# Predicted interface notes for a minibinder against a BAR domain-containing protein

F133 of the target is the hub of this site: in the starting model its aromatic ring is touched by L14, P17, I35, P36 and M39 of the binder. The target is a BAR domain-containing protein from Diptera, the binder a 65-residue minibinder. BAR domains are helical modules best known for binding curved membranes. Every structure and every change in binding described here is computed by a model that scores predicted interfaces; none is measured.

Target sequence: MPDFDVKKFVKGAGSTLSRVVQLTEEKLGTSEKTEMDARFEHLSERSDSAKLWTEKIMRDTEAALIPNPANRVEDFIFEKIEKQKPKRLSNLEYLGLDMIEGGGEFGQDGPYGSALIKVGQAEQKLGSCERDFIGSAGMCFIQPLKKFLEGEMKTITKEKGVLESKRPKEIYEWHNLNLTDRLK

Starting binder sequence: MLSFEELRASAERLLEPAERSPSLSDEQKSYMRGIPSVMLRAMDVFAPVFDDAFEFRRFLRDVRR

Folding the sequences together gives this model.
Amino acid sequence: MPDFDVKKFVKGAGSTLSRVVQLTEEKLGTSEKTEMDARFEHLSERSDSAKLWTEKIMRDTEAALIPNPANRVEDFIFEKIEKQKPKRLSNLEYLGLDMIEGGGEFGQDGPYGSALIKVGQAEQKLGSCERDFIGSAGMCFIQPLKKFLEGEMKTITKEKGVLESKRPKEIYEWHNLNLTDRLK
Amino acid sequence: MLSFEELRASAERLLEPAERSPSLSDEQKSYMRGIPSVMLRAMDVFAPVFDDAFEFRRFLRDVRR
Repeated sequence: MPDFDVKKFVKGAGSTLSRVVQLTEEKLGTSEKTEMDARFEHLSERSDSAKLWTEKIMRDTEAALIPNPANRVEDFIFEKIEKQKPKRLSNLEYLGLDMIEGGGEFGQDGPYGSALIKVGQAEQKLGSCERDFIGSAGMCFIQPLKKFLEGEMKTITKEKGVLESKRPKEIYEWHNLNLTDRLK
Repeated sequence: MLSFEELRASAERLLEPAERSPSLSDEQKSYMRGIPSVMLRAMDVFAPVFDDAFEFRRFLRDVRR
């Protein structure tokens, strides 16, 4: 089953089909061409919406995972430029290291020192896992969505544009004639 | 061309850091799986988006003939 949120969003934005039906009432006897125009408008609107929301979700995910954009997925790809920039530890890893060091100074045999070392070690491990996850999110979530936008959606935009400029002289003129007739 | 199956298979790797960390306790692994699991489920939301895009490309190709 498709996700219920996507269906609800499409339905909420999707009175375009009703508008296309209104336009076709003016063009009696050409229902097959009219149905093709309605399908084009429907698919075009869903495609535009899909592009918009994919871009928003991707950007919001990047911001949530990598609040400072200085080391995004692109740094991972451009490692030759900053190749020796050792991956900065996450803030959690730095916290853990400082807790371990401070625990040692208070005395690892004391209750405070031993607690700092134990919690610091846990923070360091969690921070390392978090850093690995952020890298995985870049490669396995963000980058594939970028590829979808730059590949499939870009191709759709090109093909839609070609159709509107060459082929739609026929379909586009029918659509424009519908709108013109409607004003009469 | 990126298929949804390729995207979904790639996204399974979101779980690897939590699942493969030898130093985390079971509780810590469960904690670290939270966001990756939600993101993986969110990826499934894109299945109909890919289907719609494929359908539209086919439509555009057919009309171009």

The binder lays two helices on the target's helical surface. Helix 1 runs beside C140, F133 and D132 of the target. Helix 2 starts near L126 and C129, crosses F133 and F141, and ends among F40, L43, I156 and E159. The loop between the helices lies near K125. The starting design is the first running best.

## 1. S to D at position 23

With S to D at position 23 applied, binding to the target is presumably maintained, so the starting design remains the running best. S23 sits in the binder's loop against K125 of the target, and D23 stays there. An acid beside a lysine is a reasonable charge match, but the model shows no salt bridge, which may be why little changes.

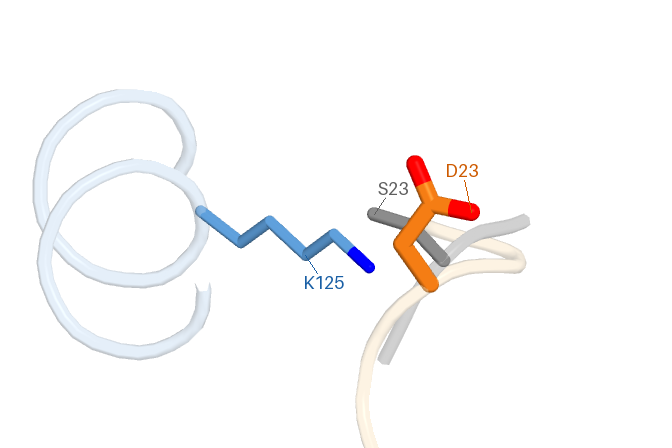
Close-up of S to D at position 23 beside target residue K125, with the old side chain in gray, the new one in orange and the target in blue. Dashes in these pictures mark polar contacts in a single prediction; only those that persist from model to model count as bonds in the text.

## 2. M to H at position 32

The predicted verdict on M to H at position 32 is strongly reduced binding, and the running best stands. M32, on helix 2, lies over L126, C129 and E130 of the target. The mutant yields no reliable pose, so there are no new contacts to compare. Histidine is more polar than methionine, probably a poorer partner for L126.

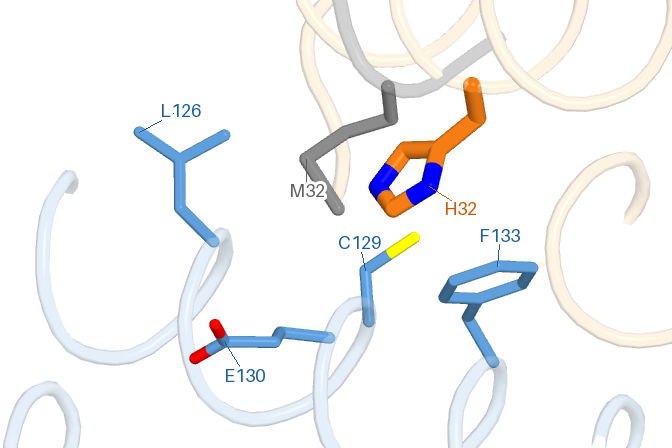
M to H at position 32, laid onto the earlier design's pose, near target residues L126, C129, E130 and F133.

## 3. R to M at position 13, L to F at position 24, R to E at position 64

This triple mutant is a predicted loss for binding, and it is not carried forward. On helix 1, M13 keeps R13's contact with C140 of the target. In the loop, L24 touches K125 and C129, and F24 adds L126. Near the end of helix 2, R64 lies lightly against E159, whereas E64 brings a like charge close to it. Contacts from S23 to K125 and from V63 to M36 also disappear. Charge repulsion at E159 may contribute, but the three mutations are not separated.

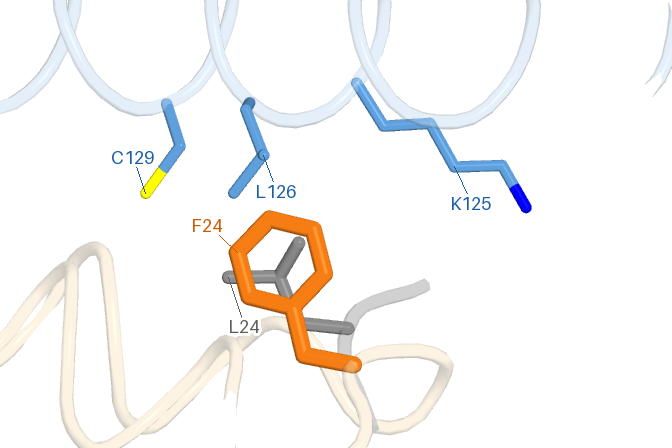
Close-up of L to F at position 24 with target residues K125, L126 and C129.

## 4. R to K at position 13, L to W at position 24, V to T at position 63

Binding-wise, this triple variant is predicted to be severely impaired, and the running best is unchanged. Before mutation, R13 meets C140 of the target, L24 meets K125 and C129, and V63 meets M36 and L163. No dependable pose emerges for the mutant. Threonine is more polar than valine and may suit M36 and L163 less well, but the loss cannot be assigned to any one position.

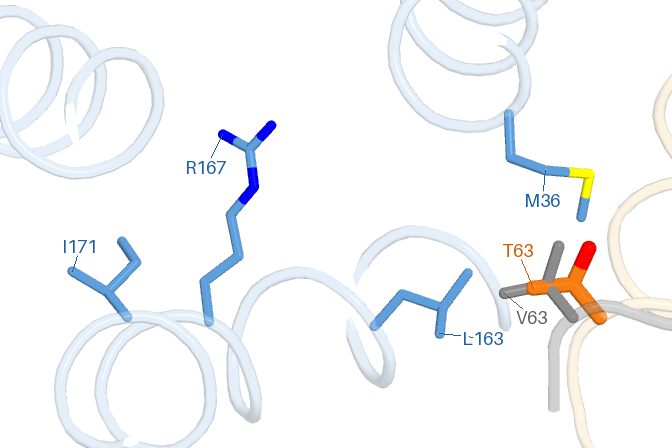
Close-up of V to T at position 63 with target residues M36, L163, R167 and I171.

## 5. S to D at position 23, V to Y at position 49, F to L at position 56

Logged: S to D at 23, V to Y at 49 and F to L at 56, together. Predicted affinity for the target: improved. This mutant becomes the running best, and all three mutations are carried forward.

D23 keeps the contact with K125 of the target. On helix 2, V49 touches F148, while Y49 turns to the target's R46 and S49. F56 spreads over F40, L43, S44, S47, I156 and K160; L56 keeps only F40, L43 and I156, the nonpolar part of that set. Elsewhere, the side chain of S10 gains a hydrogen bond to the backbone of C140, L7 reaches F148, and the binder's F46 exchanges T54 and L145 for W53. The binder's A53 loses F148. Since D23 alone is roughly neutral, the gain more likely involves positions 49 and 56, though nothing here separates them.

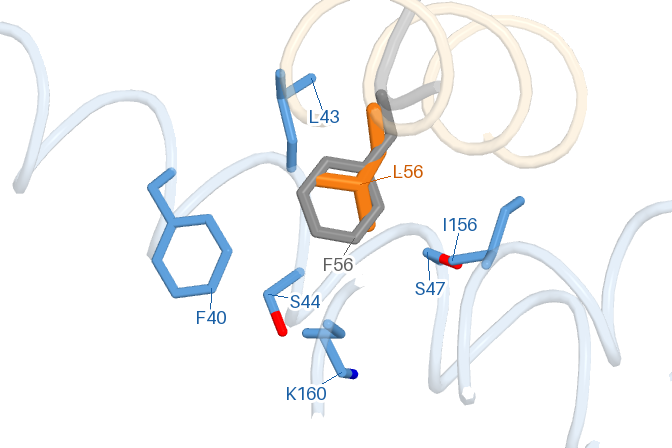
Close-up of F to L at position 56 with target residues F40, L43, S44, S47, I156 and K160.

## 6. L to Y at position 14, L to M at position 56, F to L at position 59

The modelled interface with the target after these three mutations is plausibly much less stable, and the running best stays. L14, on helix 1, packs against F133, A137 and F141 of the target; Y14 keeps F133 but trades the others for S136 and C140. M56 holds F40 and L43, loses I156, and picks up S44 and K160. L59 retains F40 but not M36, perhaps because leucine is smaller than phenylalanine. The binder also loses S10's hydrogen bond to C140, R13's contact with C140 and L7's with F148, while F50 gains L145. No single mutation can be blamed.

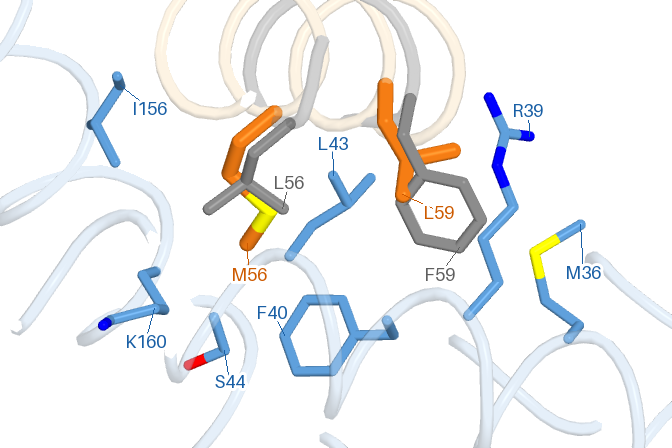
Close-up of L to M at position 56 and F to L at position 59, with target residues M36, R39, F40, L43, S44, I156 and K160.

## 7. L to I at position 2, S to N at position 21, P to I at position 36

With these three mutations applied, binding to the target is presumably much reduced, so none is kept. In the running best, L2 rests on K147 and F148 of the target, S21 only grazes C129, and P36 sits on F133. The mutant has no trustworthy pose. Isoleucine is nonpolar, like the residues it replaces at 2 and 36, so polarity does not explain the loss there, and the contacts do not show which mutation matters.

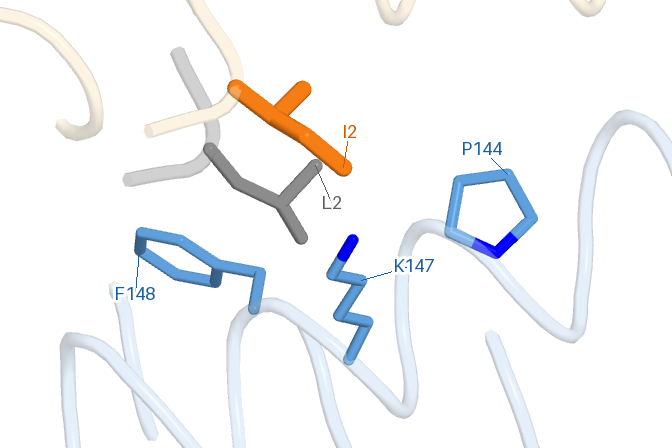
Close-up of L to I at position 2 with target residues P144, K147 and F148.

## 8. S to D at position 10, P to W at position 36, D to N at position 52

The predicted verdict on this triple mutant is strongly reduced binding, and the running best holds. Before mutation, S10's side chain hydrogen-bonds to the backbone of C140 of the target, P36 packs on F133, and D52 touches L43 while forming a salt bridge with R46. The mutant's pose is unreliable. Asparagine has no charge, so N52 cannot keep that salt bridge, a likely but unisolated part of the loss.

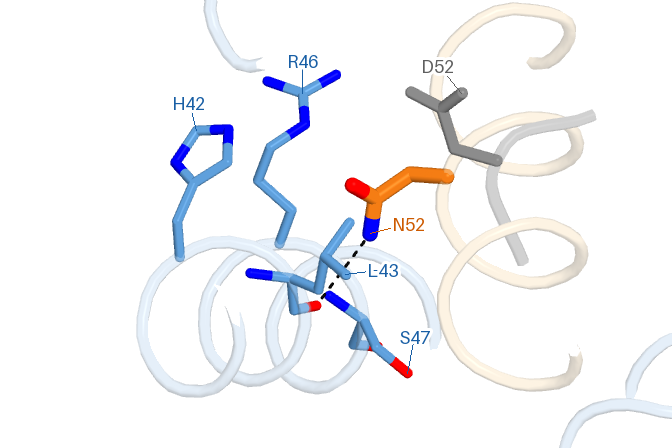
Close-up of D to N at position 52 with target residues H42, L43, R46 and S47.

## 9. P to T at position 17

P to T at position 17 is a large predicted loss for binding, and the proline stays in the running best. P17, on helix 1, lies against D132 and F133 of the target. The mutant returns no firm pose. The mutation removes proline's compact ring from beside F133, but the contacts alone do not explain so large an effect.

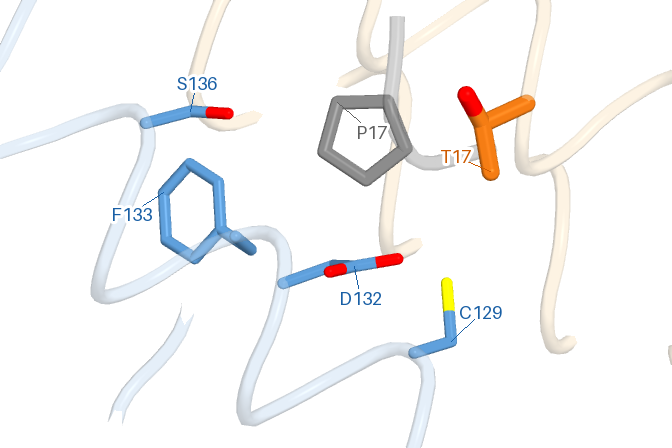
P to T at position 17, laid onto the earlier design's pose, near target residues C129, D132, F133 and S136.

## 10. P to I at position 17

Binding-wise, the P to I variant at position 17 is predicted to be severely impaired, and the running best is again unchanged. The starting contacts are the same, D132 and F133 of the target, and again no pose can be relied on. Isoleucine is nonpolar where threonine is polar, yet both fail, so proline's own shape probably matters more here than polarity.

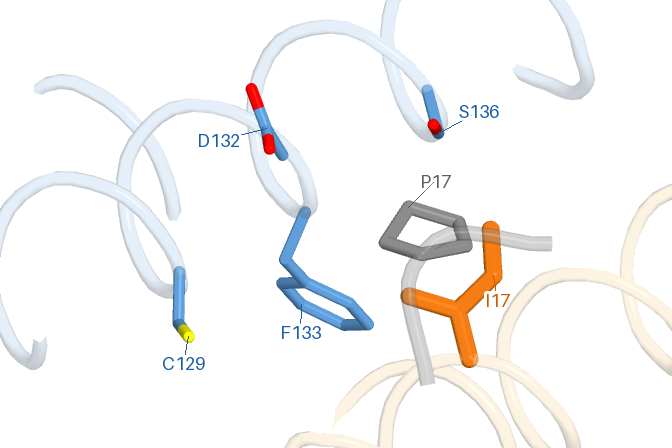
Close-up of P to I at position 17 with target residues C129, D132, F133 and S136.

## 11. L to F at position 2

Logged: L to F at position 2. Predicted affinity for the target: maintained. The running best keeps its leucine. L2 touches K147 and F148 of the target; F2 holds F148 and exchanges K147 for E152. L7 loses F148 and L24 loses L126. Both side chains are nonpolar and can sit on F148, which may explain the even result.

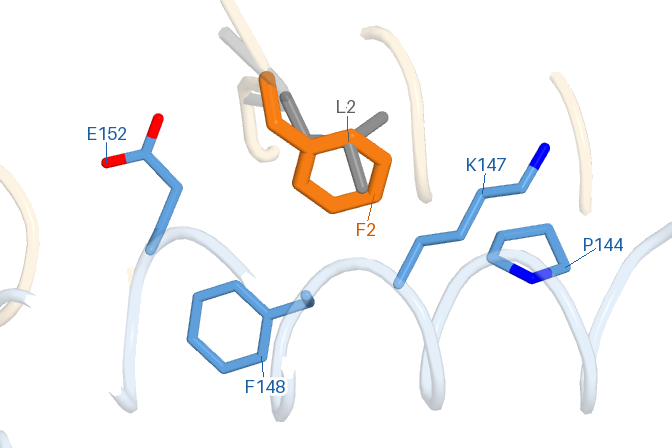
Close-up of L to F at position 2 with target residues P144, K147, F148 and E152.

## 12. V to M at position 63

The modelled interface with the target after V to M at position 63 is plausibly as stable as before, and the running best retains V63. Near the end of helix 2, V63 only brushes M36 and L163 of the target, while M63 packs on W174. The longer side chain probably finds a new nonpolar partner without a net advantage.

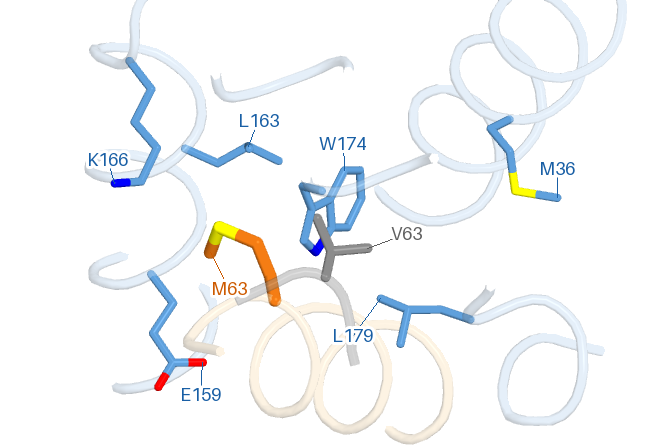
Close-up of V to M at position 63 with target residues M36, E159, L163, K166, W174 and L179.

## 13. M to L at position 32

With M to L at position 32 applied, binding to the target is presumably reduced, and methionine stays in the running best. M32 packs on C129 and E130 of the target; L32 keeps both and adds L126. Y31 gains packing and a hydrogen bond with E130, and L14 gains S136, while L24 loses L126. This contact list looks no poorer than before, so it does not explain the decline.

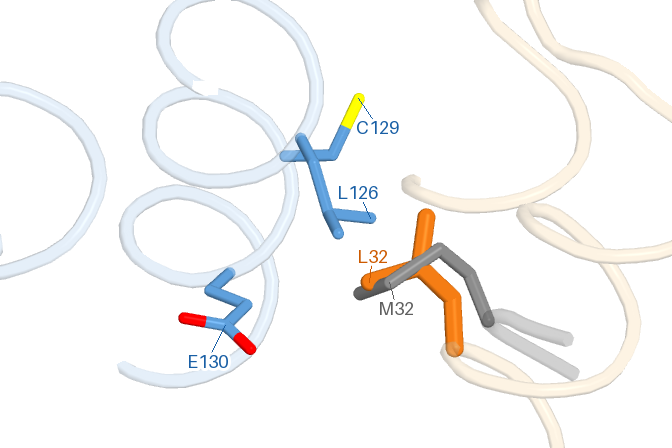
Close-up of M to L at position 32 with target residues L126, C129 and E130.

## 14. I to M at position 35

The predicted verdict on I to M at position 35 is unchanged binding, and the running best keeps isoleucine. I35 sits mid-interface on F133 of the target, and M35 stays there. Q28's side chain gains a hydrogen bond to the backbone of A122 but loses L126, which Y31 now touches and L24 no longer does. One nonpolar side chain probably substitutes well for another on F133.

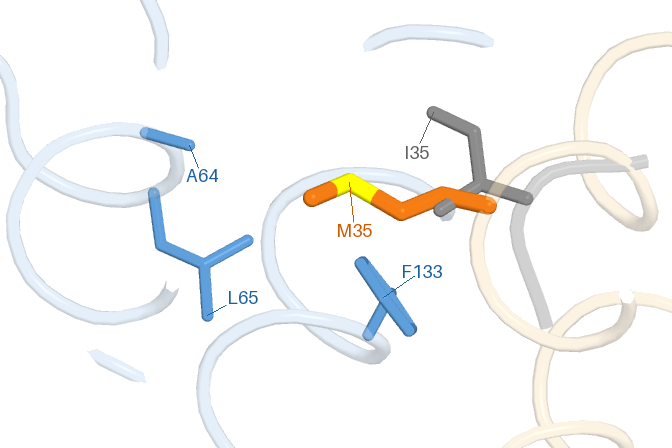
Close-up of I to M at position 35 with target residues A64, L65 and F133.

## 15. A to V at position 11, F to Y at position 59, R to Q at position 64

This triple mutant is a large predicted loss for binding, and the running best is retained. V11 packs on F141 of the target, which A11 only grazes. Y59 keeps F40 but loses M36. R64 forms a salt bridge with E159, while uncharged Q64 merely skims E159 and V162. L7, R13 and L14 lose F148, C140 and F141 respectively; L14 gains S136 and M32 gains F133. The missing salt bridge probably costs something, but its share is unknown.

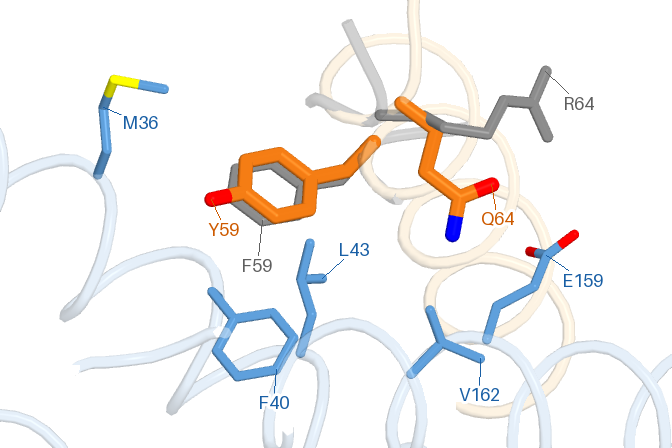
Close-up of F to Y at position 59 and R to Q at position 64, with target residues M36, F40, L43, E159 and V162.

## 16. L to Q at position 56

Binding-wise, the L to Q variant at position 56 is predicted to be severely impaired, so L56 remains in the running best. L56 packs on F40, L43 and I156 of the target, and Q56 keeps only L43. L24 and Q28 also lose L126, and the binder's A53 loses S47. A polar amide is probably a poor match for this greasy pocket.

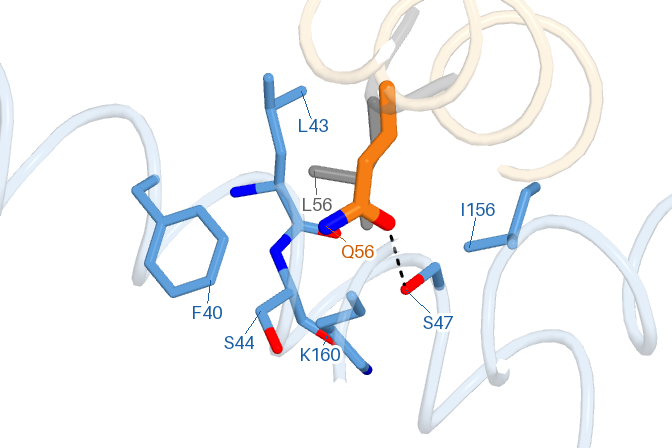
Close-up of L to Q at position 56 with target residues F40, L43, S44, S47, I156 and K160.

## 17. R to Y at position 57

Logged: R to Y at position 57. Predicted affinity for the target: improved. This mutant becomes the new running best. R57, on helix 2, packs on E152, T155 and I156 of the target and pairs its charge with E152. Y57 keeps all three packing contacts but gives up the salt bridge. Nearby, D52 gains a hydrogen bond to H42, and F59 swaps M36 for W174 and L179; L7 loses F148 and L60 loses K160. The aromatic ring probably repays the lost charge pair by packing well.

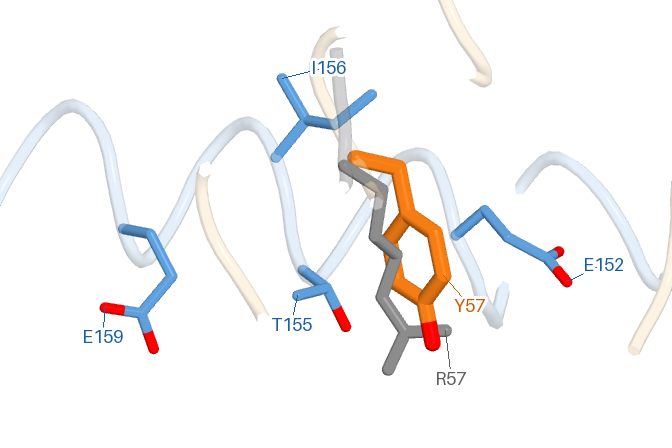
Close-up of R to Y at position 57 with target residues E152, T155, I156 and E159.

## 18. L to F at position 2, A to V at position 18, S to A at position 30

The modelled interface with the target after these three mutations is plausibly less stable, and the running best stays as it is. F2 touches F148 and E152 of the target, just as L2 does. V18, like A18, only grazes C129, and position 30 has no steady contact either way. The one recorded loss is F59's contact with L179, too little to explain the result or single out a mutation.

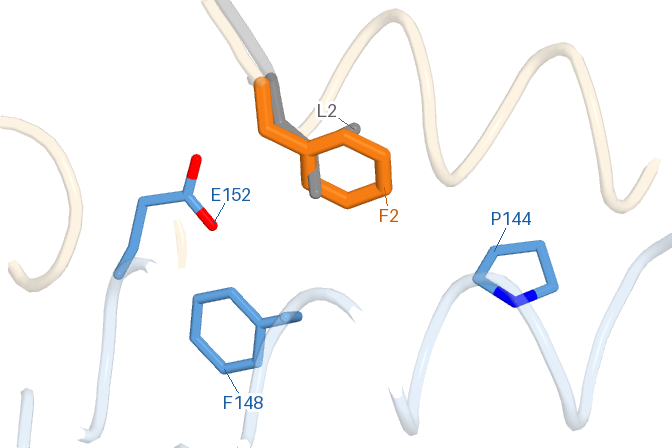
Close-up of L to F at position 2 with target residues P144, F148 and E152.

## The overall best design

The overall best is the mutant carrying D23, Y49, L56 and Y57. It is predicted to bind far better than the starting design, through a confidently modelled interface.

Final binder sequence: MLSFEELRASAERLLEPAERSPDLSDEQKSYMRGIPSVMLRAMDVFAPYFDDAFELYRFLRDVRR

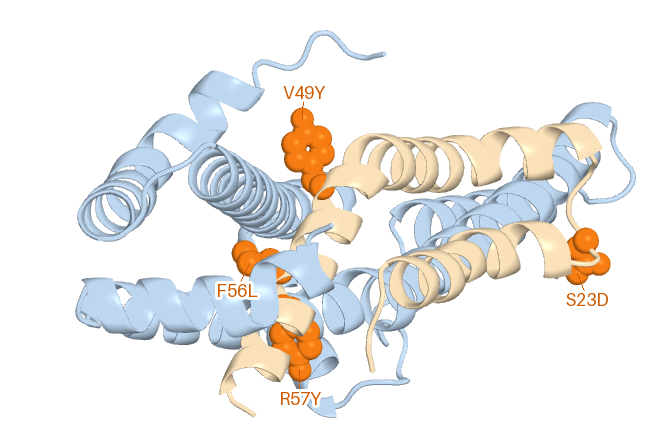
The whole final complex, with the target in pale blue, the binder in pale orange and the side chains that differ from the start as orange spheres.

## What this target wants from a binder

The predictions favor a nonpolar spine along both helices. At position 17, beside D132 and F133 of the target, they favor proline: polar threonine and nonpolar isoleucine both cost heavily. At position 32, near L126 and C129, they favor methionine; leucine is worse and histidine far worse. At position 56, leucine suits F40, L43 and I156, and glutamine should be avoided. At position 57, tyrosine is favored over arginine on E152, T155 and I156, even without the salt bridge.

Other lessons are less certain because mutations came together. Keeping P36 on F133, F59 near F40 and W174, an acid at 52 facing R46, and a positive charge at 64 facing E159 all look prudent, but none is tested alone. Y49 arrives within a successful combination and cannot be credited separately.

Some positions tolerate change. Methionine at 35 or 63, phenylalanine at 2 and aspartate at 23 are each roughly neutral when tried singly. What the predictions most clearly advise against is placing polar side chains in the nonpolar pocket at 56 or replacing the proline at 17.